Engineer: The target is the flagellar FliJ protein from a Planctomycetaceae bacterium.

Its sequence is: MKRFRSPLQRLLRVKEQAERLKQLGVARARTDVDAATSQLSIAEVAEQSHLRDLTVRLNQLGASMTVLQSAGQYRERQVQAAEALERHALFQSLFEESLCEHREARQQREMVERVLTHQQEQHRRHAMRAAIVELQERSLRRTPDPNREPSVEGPHA

The starting minibinder is: MLAKIVLDFVEEELENGDDIDIEDAEEFFEAFLDYIRDVDDDDDSEELAELLDYAIEVARDFEDDDDDDVRDGFREFLEYLRDRLLDILRR

Here is the predicted structure of the unmutated complex.
Amino acid sequence: MKRFRSPLQRLLRVKEQAERLKQLGVARARTDVDAATSQLSIAEVAEQSHLRDLTVRLNQLGASMTVLQSAGQYRERQVQAAEALERHALFQSLFEESLCEHREARQQREMVERVLTHQQEQHRRHAMRAAIVELQERSLRRTPDPNREPSVEGPHA
Amino acid sequence: MLAKIVLDFVEEELENGDDIDIEDAEEFFEAFLDYIRDVDDDDDSEELAELLDYAIEVARDFEDDDDDDVRDGFREFLEYLRDRLLDILRR
């Protein structure tokens, strides 16, 4: 039986590599979301801590300069929490995109596998038909039948 | 999905800038056409099947001639295929 060779075998390896790379991309994107989630939590805790500090300073007599400093610190933490929230939303969107990319790469690899499997089956069937035709031709050389119906597909289809 | 895979193959051949293996391209197109006709023969795949059938004829014509003008012509044909495949995918 002839060795089956097809450019689809190389394409399958390319699609398998692409799928593996997208799977790694999902893992990295998840790590980024987890890190952004932690940073958002840290920024929110810091914001609340500085709000409590400001509240304490506002209740103290004669502390007007420390109130201004504490208000400035609270305002800075509010900005940082808003920025952390924006980064978290960005990384969440990138993670969802990476999930879609991996799903598509898997589907493409699966389709190439189906086409390759079909090609291999057709190659096997053609080899089997060619063997049957050869046996029939040996029989016809001994007892020819001029009314024989042509029914054989070429082995190179 | 099939059209997307064919498009990716065509774009890869165009992007590499290497000598295009016309025999591999023909065999690739034949495998996909055979799959469509035997397994996935529906109305949505008919335009892709007709395009692949044409591409196989073109590839066979170019295999018979082995000069640099033939390879440039086949590259131009691959650019035509890319555009046709993009049209199919946008529907």

Analyst: All structures, and all judgments of whether a mutation strengthens, weakens or preserves binding, are computed rather than measured.

Engineer: The first design has E12L and Y35F. Binder Glu12, in helix 1, has no steady target contact, while Tyr35, in helix 2, lies against target Met111, Arg114, Val115 and His118. What's the binding verdict?

Analyst: Favorable: stronger predicted binding, so both mutations carry forward. Leu12 reaches target Val14, and Phe35 keeps the tyrosine's partners. Binder Glu27 gains a hydrogen bond to target Gln119, though binder Ala31 leaves target Leu8. The new nonpolar contact may help, and the hydroxyl seems dispensable, but neither mutation can be credited alone.

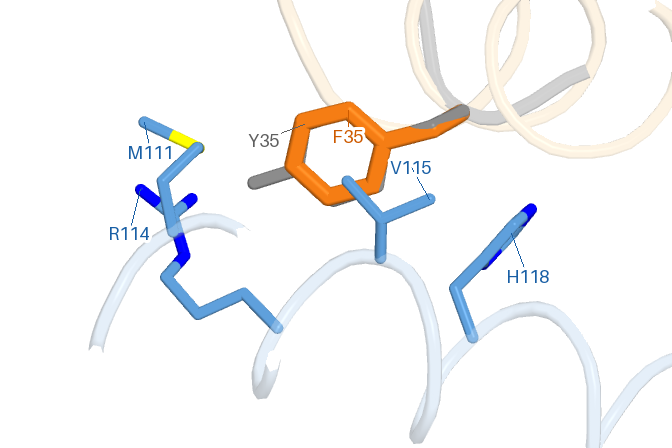
Y35F beside target Met111, Arg114, Val115 and His118, with the old side chain gray, the new one orange and target residues blue. Dashes in these pictures mark polar contacts in a single prediction; a bond that most other predictions lack is treated as absent in the text.

Engineer: Next are I5V and E13L in helix 1. Ile5 touches target Gln108, Met111 and Val112, and Glu13 forms a salt bridge with target Arg10. Would this variant outcompete the best design so far?

Analyst: No, it is predicted to lose, and both are dropped. Val5 keeps target Met111 and Val112 but misses Gln108, and Leu13 has no lasting contact. The shorter side chain, the lost charge pair or both could be responsible.

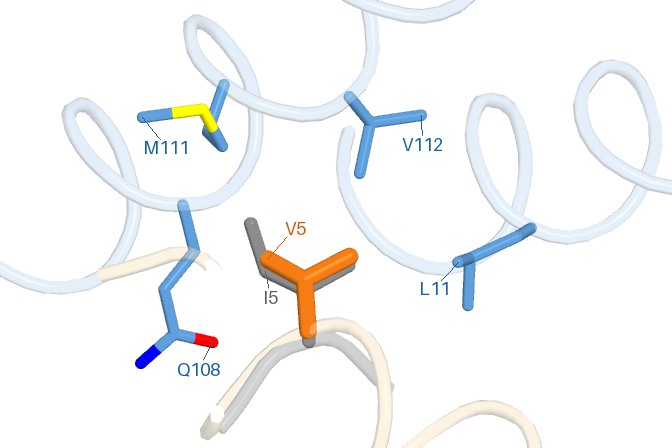
I5V with target Leu11, Gln108, Met111 and Val112.

Engineer: Binder Phe28, in helix 2, rests against target Leu8 and Leu11. If F28A were built, would it beat the best design so far?

Analyst: Most likely yes, by the prediction, and F28A is kept. Ala28 touches only target Leu8, but binder Phe9 now meets that leucine too, and binder Leu12 adds target Arg10 and Leu11. Removing the bulky ring probably lets helix 1 settle closer to the target.

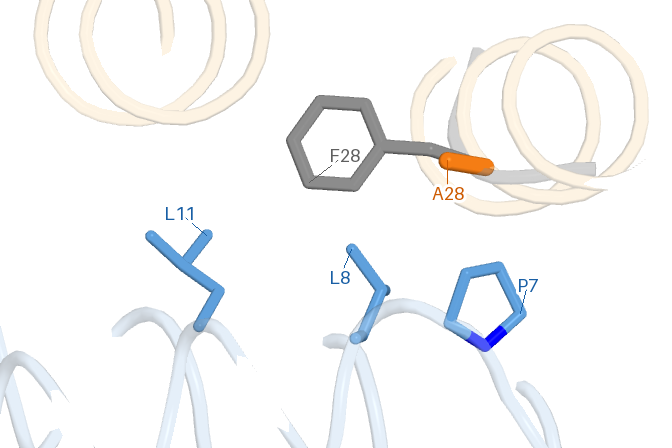
F28A with target Pro7, Leu8 and Leu11.

Engineer: Binder Asn16, in helix 1, hydrogen-bonds to target Arg10. What's N16S likely to do to binding?

Analyst: Likely nothing, according to the prediction, so Asn16 stays. Serine also hydrogen-bonds to target Arg10, which suggests that either small polar side chain can supply the acceptor.

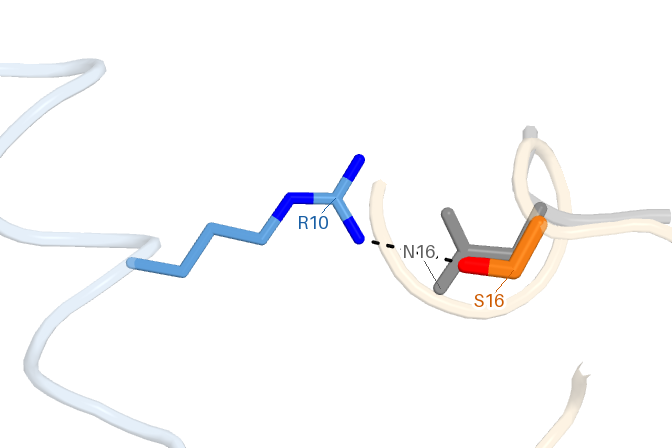
N16S with target Arg10.

Engineer: Binder Asp19 and Asp42 sit in loops, without steady target contact. What's the verdict on D19P with D42S?

Analyst: Indifferent: no real change in predicted binding, and neither is adopted. Pro19 and Ser42 don't engage the target either, which probably explains why losing these charges matters little.

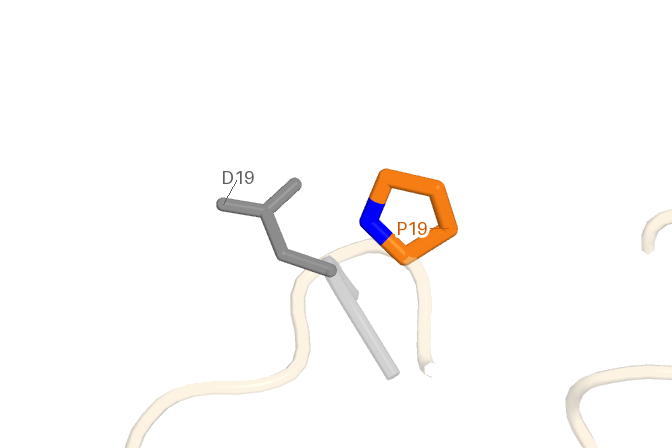
D19P, with no target residue close enough to draw.

Engineer: Now L12V and F32H. Leu12 touches target Arg10, Leu11 and Val14, and Phe32, in helix 2, meets target Leu8 and Val115. Would this outcompete the best design so far?

Analyst: No, it is expected to lose, so it is set aside. Val12 only grazes target Arg10 and Leu11, while His32 keeps the phenylalanine's partners. Binder Phe9 and Ala28 both lose target Leu8, although binder Lys4 picks up target Gln108. Valine may be too short, and histidine too polar for a spot between hydrophobic residues, but their effects can't be separated.

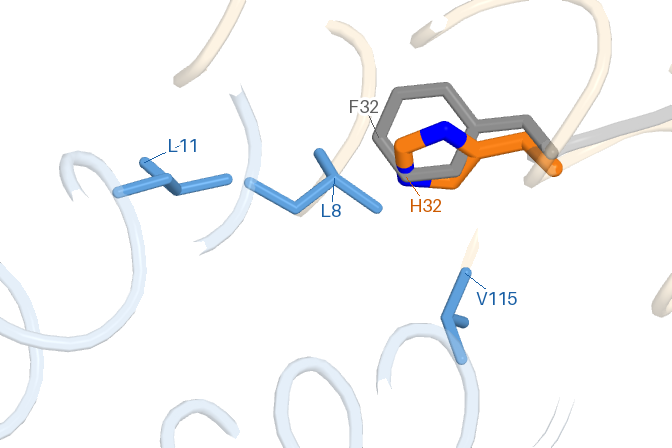
F32H with target Leu8, Leu11 and Val115.

Engineer: Take A28I with F35D. Ala28 touches target Leu8, and Phe35 covers target Met111, Arg114, Val115 and His118. Once built, would it beat the best design so far?

Analyst: Probably not; it is predicted to fall far short and is discarded. Ile28 touches target Pro7, Leu8 and Gln119. Asp35 forms a salt bridge with target Arg114 and keeps Val115, but loses Met111 and His118. Binder Phe9, Leu12 and Glu27 lose target Leu8, Arg10 and Pro7, respectively. A charge pair may be a poor substitute for the ring's broad packing, and renewed bulk at binder position 28 may push helix 1 away.

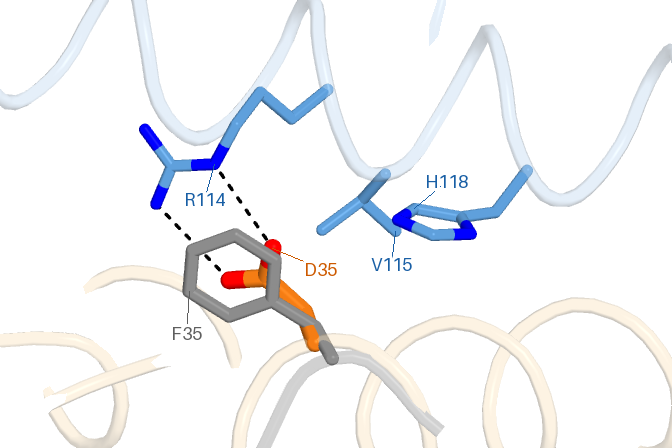
F35D with target Arg114, Val115 and His118, the old binder laid onto the new pose.

Engineer: Binder Phe9, in helix 1, touches target Leu8, while binder Asp44, in helix 3, has no steady partner on the target. What are F9Y and D44E likely to do?

Analyst: Likely nothing; modelled binding is about the same, and neither is kept. Tyr9 still meets target Leu8 and Glu44 stays off the interface, so these conservative swaps seem to preserve what matters.

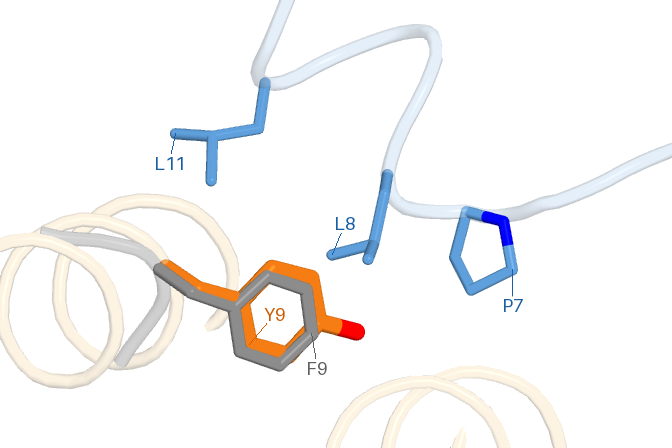
F9Y with target Pro7, Leu8 and Leu11.

Engineer: What's the verdict on F9Y paired with N16S? Phe9 lies against target Leu8, and Asn16 hydrogen-bonds to target Arg10.

Analyst: Indifferent: no real change is predicted, and the best design so far stands. Tyr9 and Ser16 make those same contacts, presumably because one retains a ring and the other an oxygen acceptor.

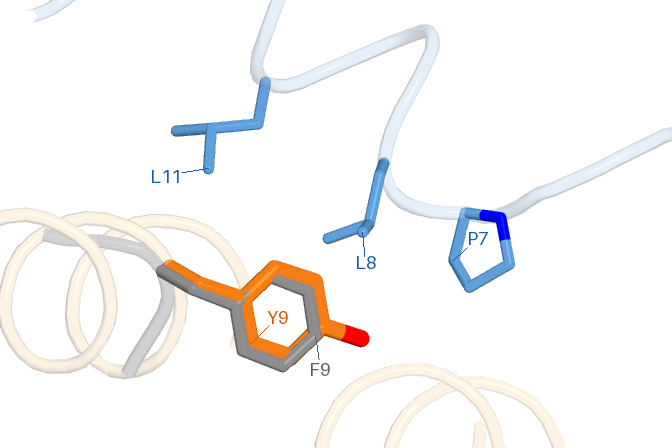
F9Y near target Pro7, Leu8 and Leu11.

Engineer: F32P and F35L both fall in helix 2. Phe32 touches target Leu8 and Val115, and Phe35 touches target Met111, Arg114, Val115 and His118. Would the pair outcompete the best design so far?

Analyst: No, the prediction has it losing, so both phenylalanines stay. Pro32 loses target Leu8 and only brushes Val115, and Leu35 loses target Met111. Binder Glu27 also gives up its hydrogen bond to target Gln119, and binder Val39 leaves target His118. Proline lacks the backbone hydrogen a helix needs and may distort this one, though reduced packing at either position could contribute.

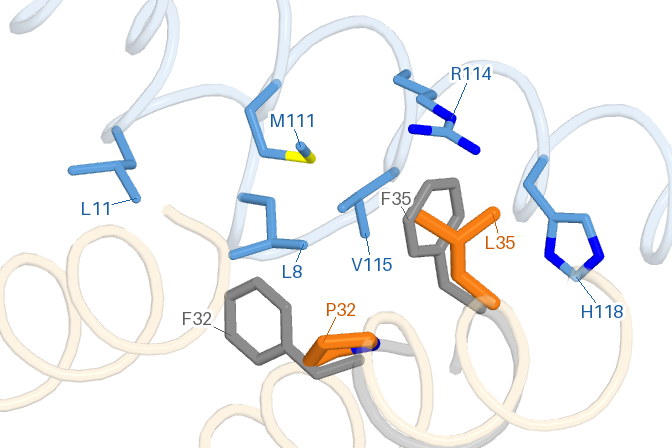
F35L and F32P with target Leu8, Leu11, Met111, Arg114, Val115 and His118.

Engineer: Binder Asp41 is a loop residue with no lasting target contact. Assuming D41E were built, would it beat the best design so far?

Analyst: Probably not; they are predicted to be even, and Asp41 remains. Glutamate keeps the charge, and its extra length apparently brings no target residue within steady reach.

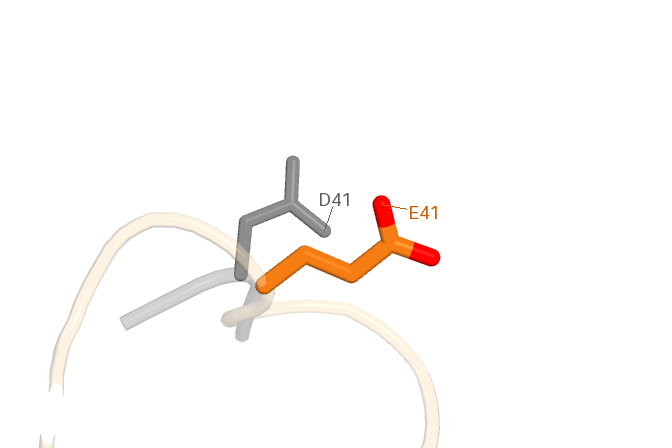
D41E, with no target residue near enough to show.

Engineer: Ala28 sits against target Leu8, and Phe35 against target Met111, Arg114, Val115 and His118. What are A28W and F35W together likely to do to binding?

Analyst: Likely diminish it greatly, by the prediction, so neither carries forward. The binder can't be placed reliably on the target, leaving no contacts to explain the result. Two tryptophans might overcrowd the interface, but that is conjecture.

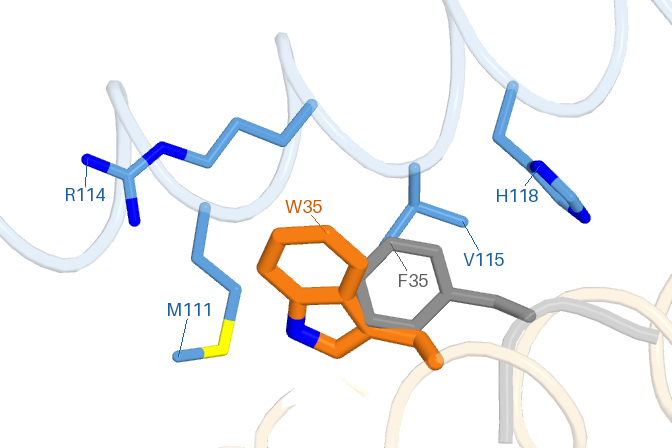
F35W with target Met111, Arg114, Val115 and His118.

Engineer: Binder Asp69, in helix 4, makes no steady contact with the target. What's the verdict on D69G?

Analyst: Indifferent: computed binding hardly changes, and Asp69 stays. Gly69 has no steady contact either. Glycine can loosen a helix, but any such effect doesn't seem to reach the interface.

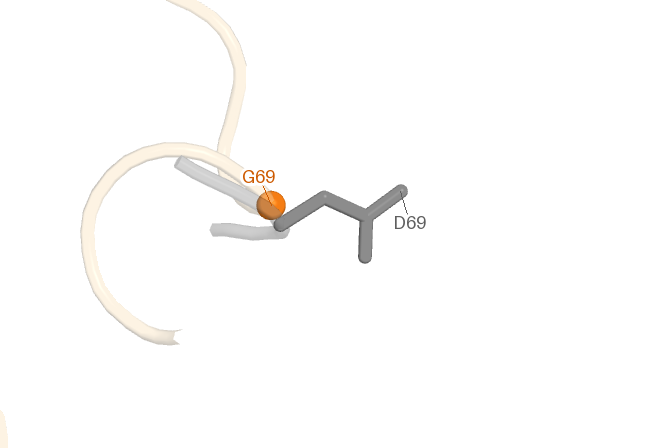
D69G, with no target residue within drawing range.

Engineer: Would F9Y alone, where the phenylalanine meets target Leu8, outcompete the best design so far?

Analyst: Plausibly not; they look evenly matched in the prediction, so Phe9 remains. Tyr9 holds the same contact. As in both paired designs, the ring appears to do the work, with the hydroxyl adding little.

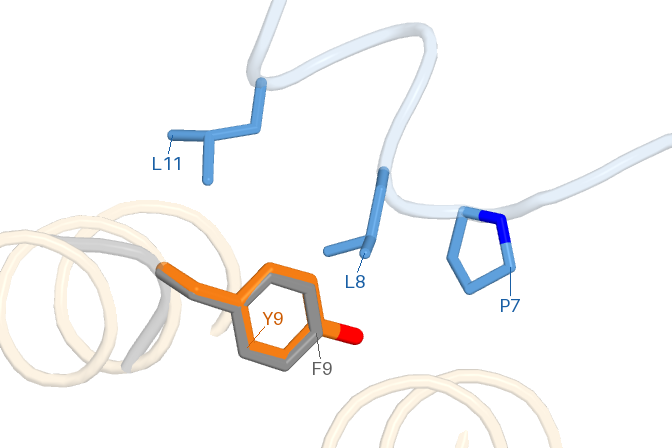
F9Y alongside target Pro7, Leu8 and Leu11.

Engineer: Binder Tyr54, in helix 3, has no regular contact with the target. If Y54R were made, would it beat the best design so far?

Analyst: Probably not; they are expected to be even, and the mutation is left out. Arg54 finds no target partner, which is probably why even trading a ring for a positive charge makes little difference.

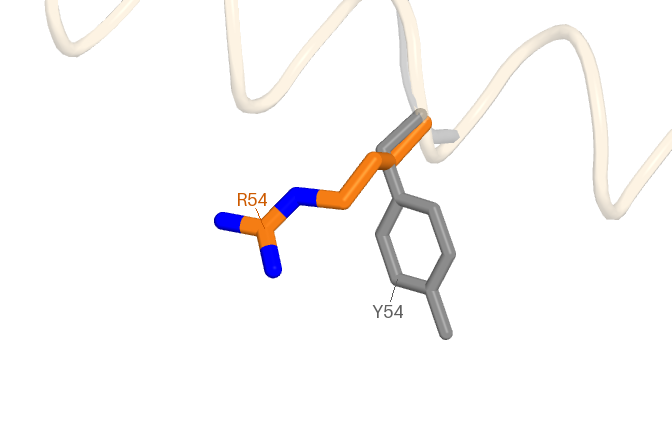
Y54R, with no target residue close enough to draw.

Engineer: Binder Asp44 lies off the interface in helix 3. What's D44E likely to do by itself?

Analyst: Likely nothing to predicted binding, and it isn't adopted. Glu44 also lacks steady target contact, consistent with the neutral result when it accompanies F9Y.

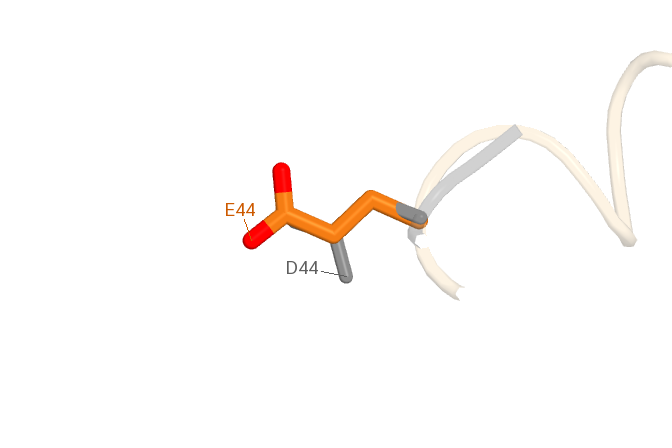
D44E, with no target residue near enough to show.

Engineer: Consider E13F and E27D. In the best design so far, Glu13 only grazes target Arg10, while Glu27, in helix 2, touches target Pro7 and hydrogen-bonds to target Gln119. What's the verdict?

Analyst: Indifferent: no real predicted change, so neither is kept. Phe13 has no steady contact, and Asp27 merely brushes target Gln119. Binder Phe9 shifts from target Leu8 to Pro7, and binder Leu12 loses target Val14. The contacts don't explain why these losses are tolerated.

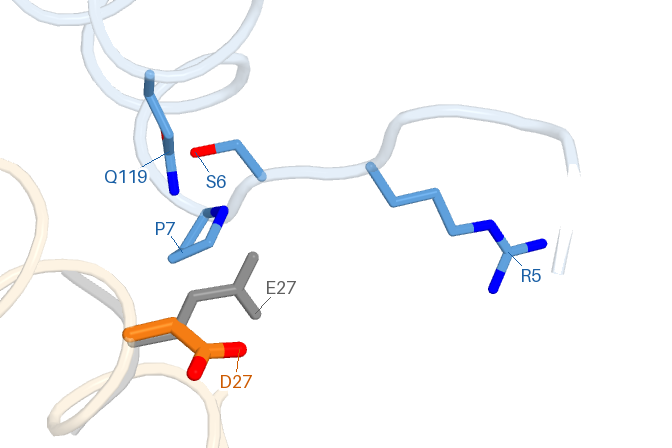
E27D with target Arg5, Ser6, Pro7 and Gln119.

Engineer: Which design is best overall?

Analyst: The one carrying E12L, F28A and Y35F. It is predicted to bind better than the start, with a confidently modelled interface.

Its sequence is: MLAKIVLDFVELELENGDDIDIEDAEEAFEAFLDFIRDVDDDDDSEELAELLDYAIEVARDFEDDDDDDVRDGFREFLEYLRDRLLDILRR

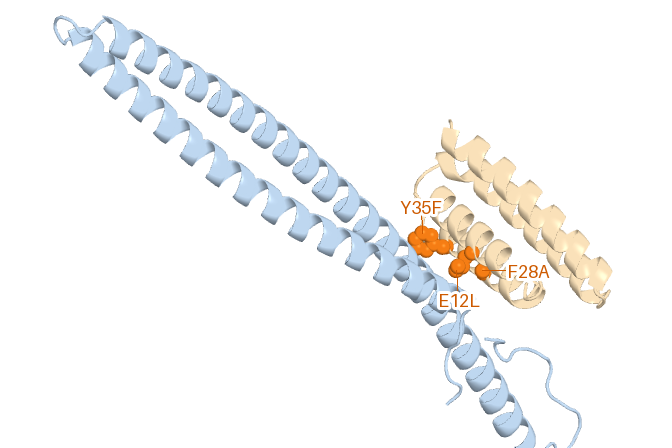
The whole final complex, with the target pale blue, the binder pale orange and the side chains that differ from the start as orange spheres.

Engineer: What does this target want from a binder?

Analyst: The predictions favor a nonpolar face on binder helices 1 and 2, covering target Leu8, Leu11, Val14, Met111, Val112 and Val115. On the binder, that means isoleucine at 5, leucine at 12, phenylalanine or tyrosine at 9, and phenylalanine at 32 and 35. Position 28 does better with a small alanine, the only gain traced to a single mutation. The preferences at 5, 12, 32 and 35 rest on paired mutations.

Polar contacts surround this face: binder Asp8 and Asp24 form salt bridges with target Lys15 and Arg5, and binder Asn16, Glu27 and Asp38 hydrogen-bond to target Arg10, Gln119 and His118, respectively. Serine serves about equally well at binder position 16.

The predictions disfavor designs that shorten binder position 5 or 12, put histidine or proline at 32, add bulk at 28, or replace Phe35 with aspartate, leucine or tryptophan. The mutations away from the interface, in the loops and helices 3 and 4, offer no predicted gain.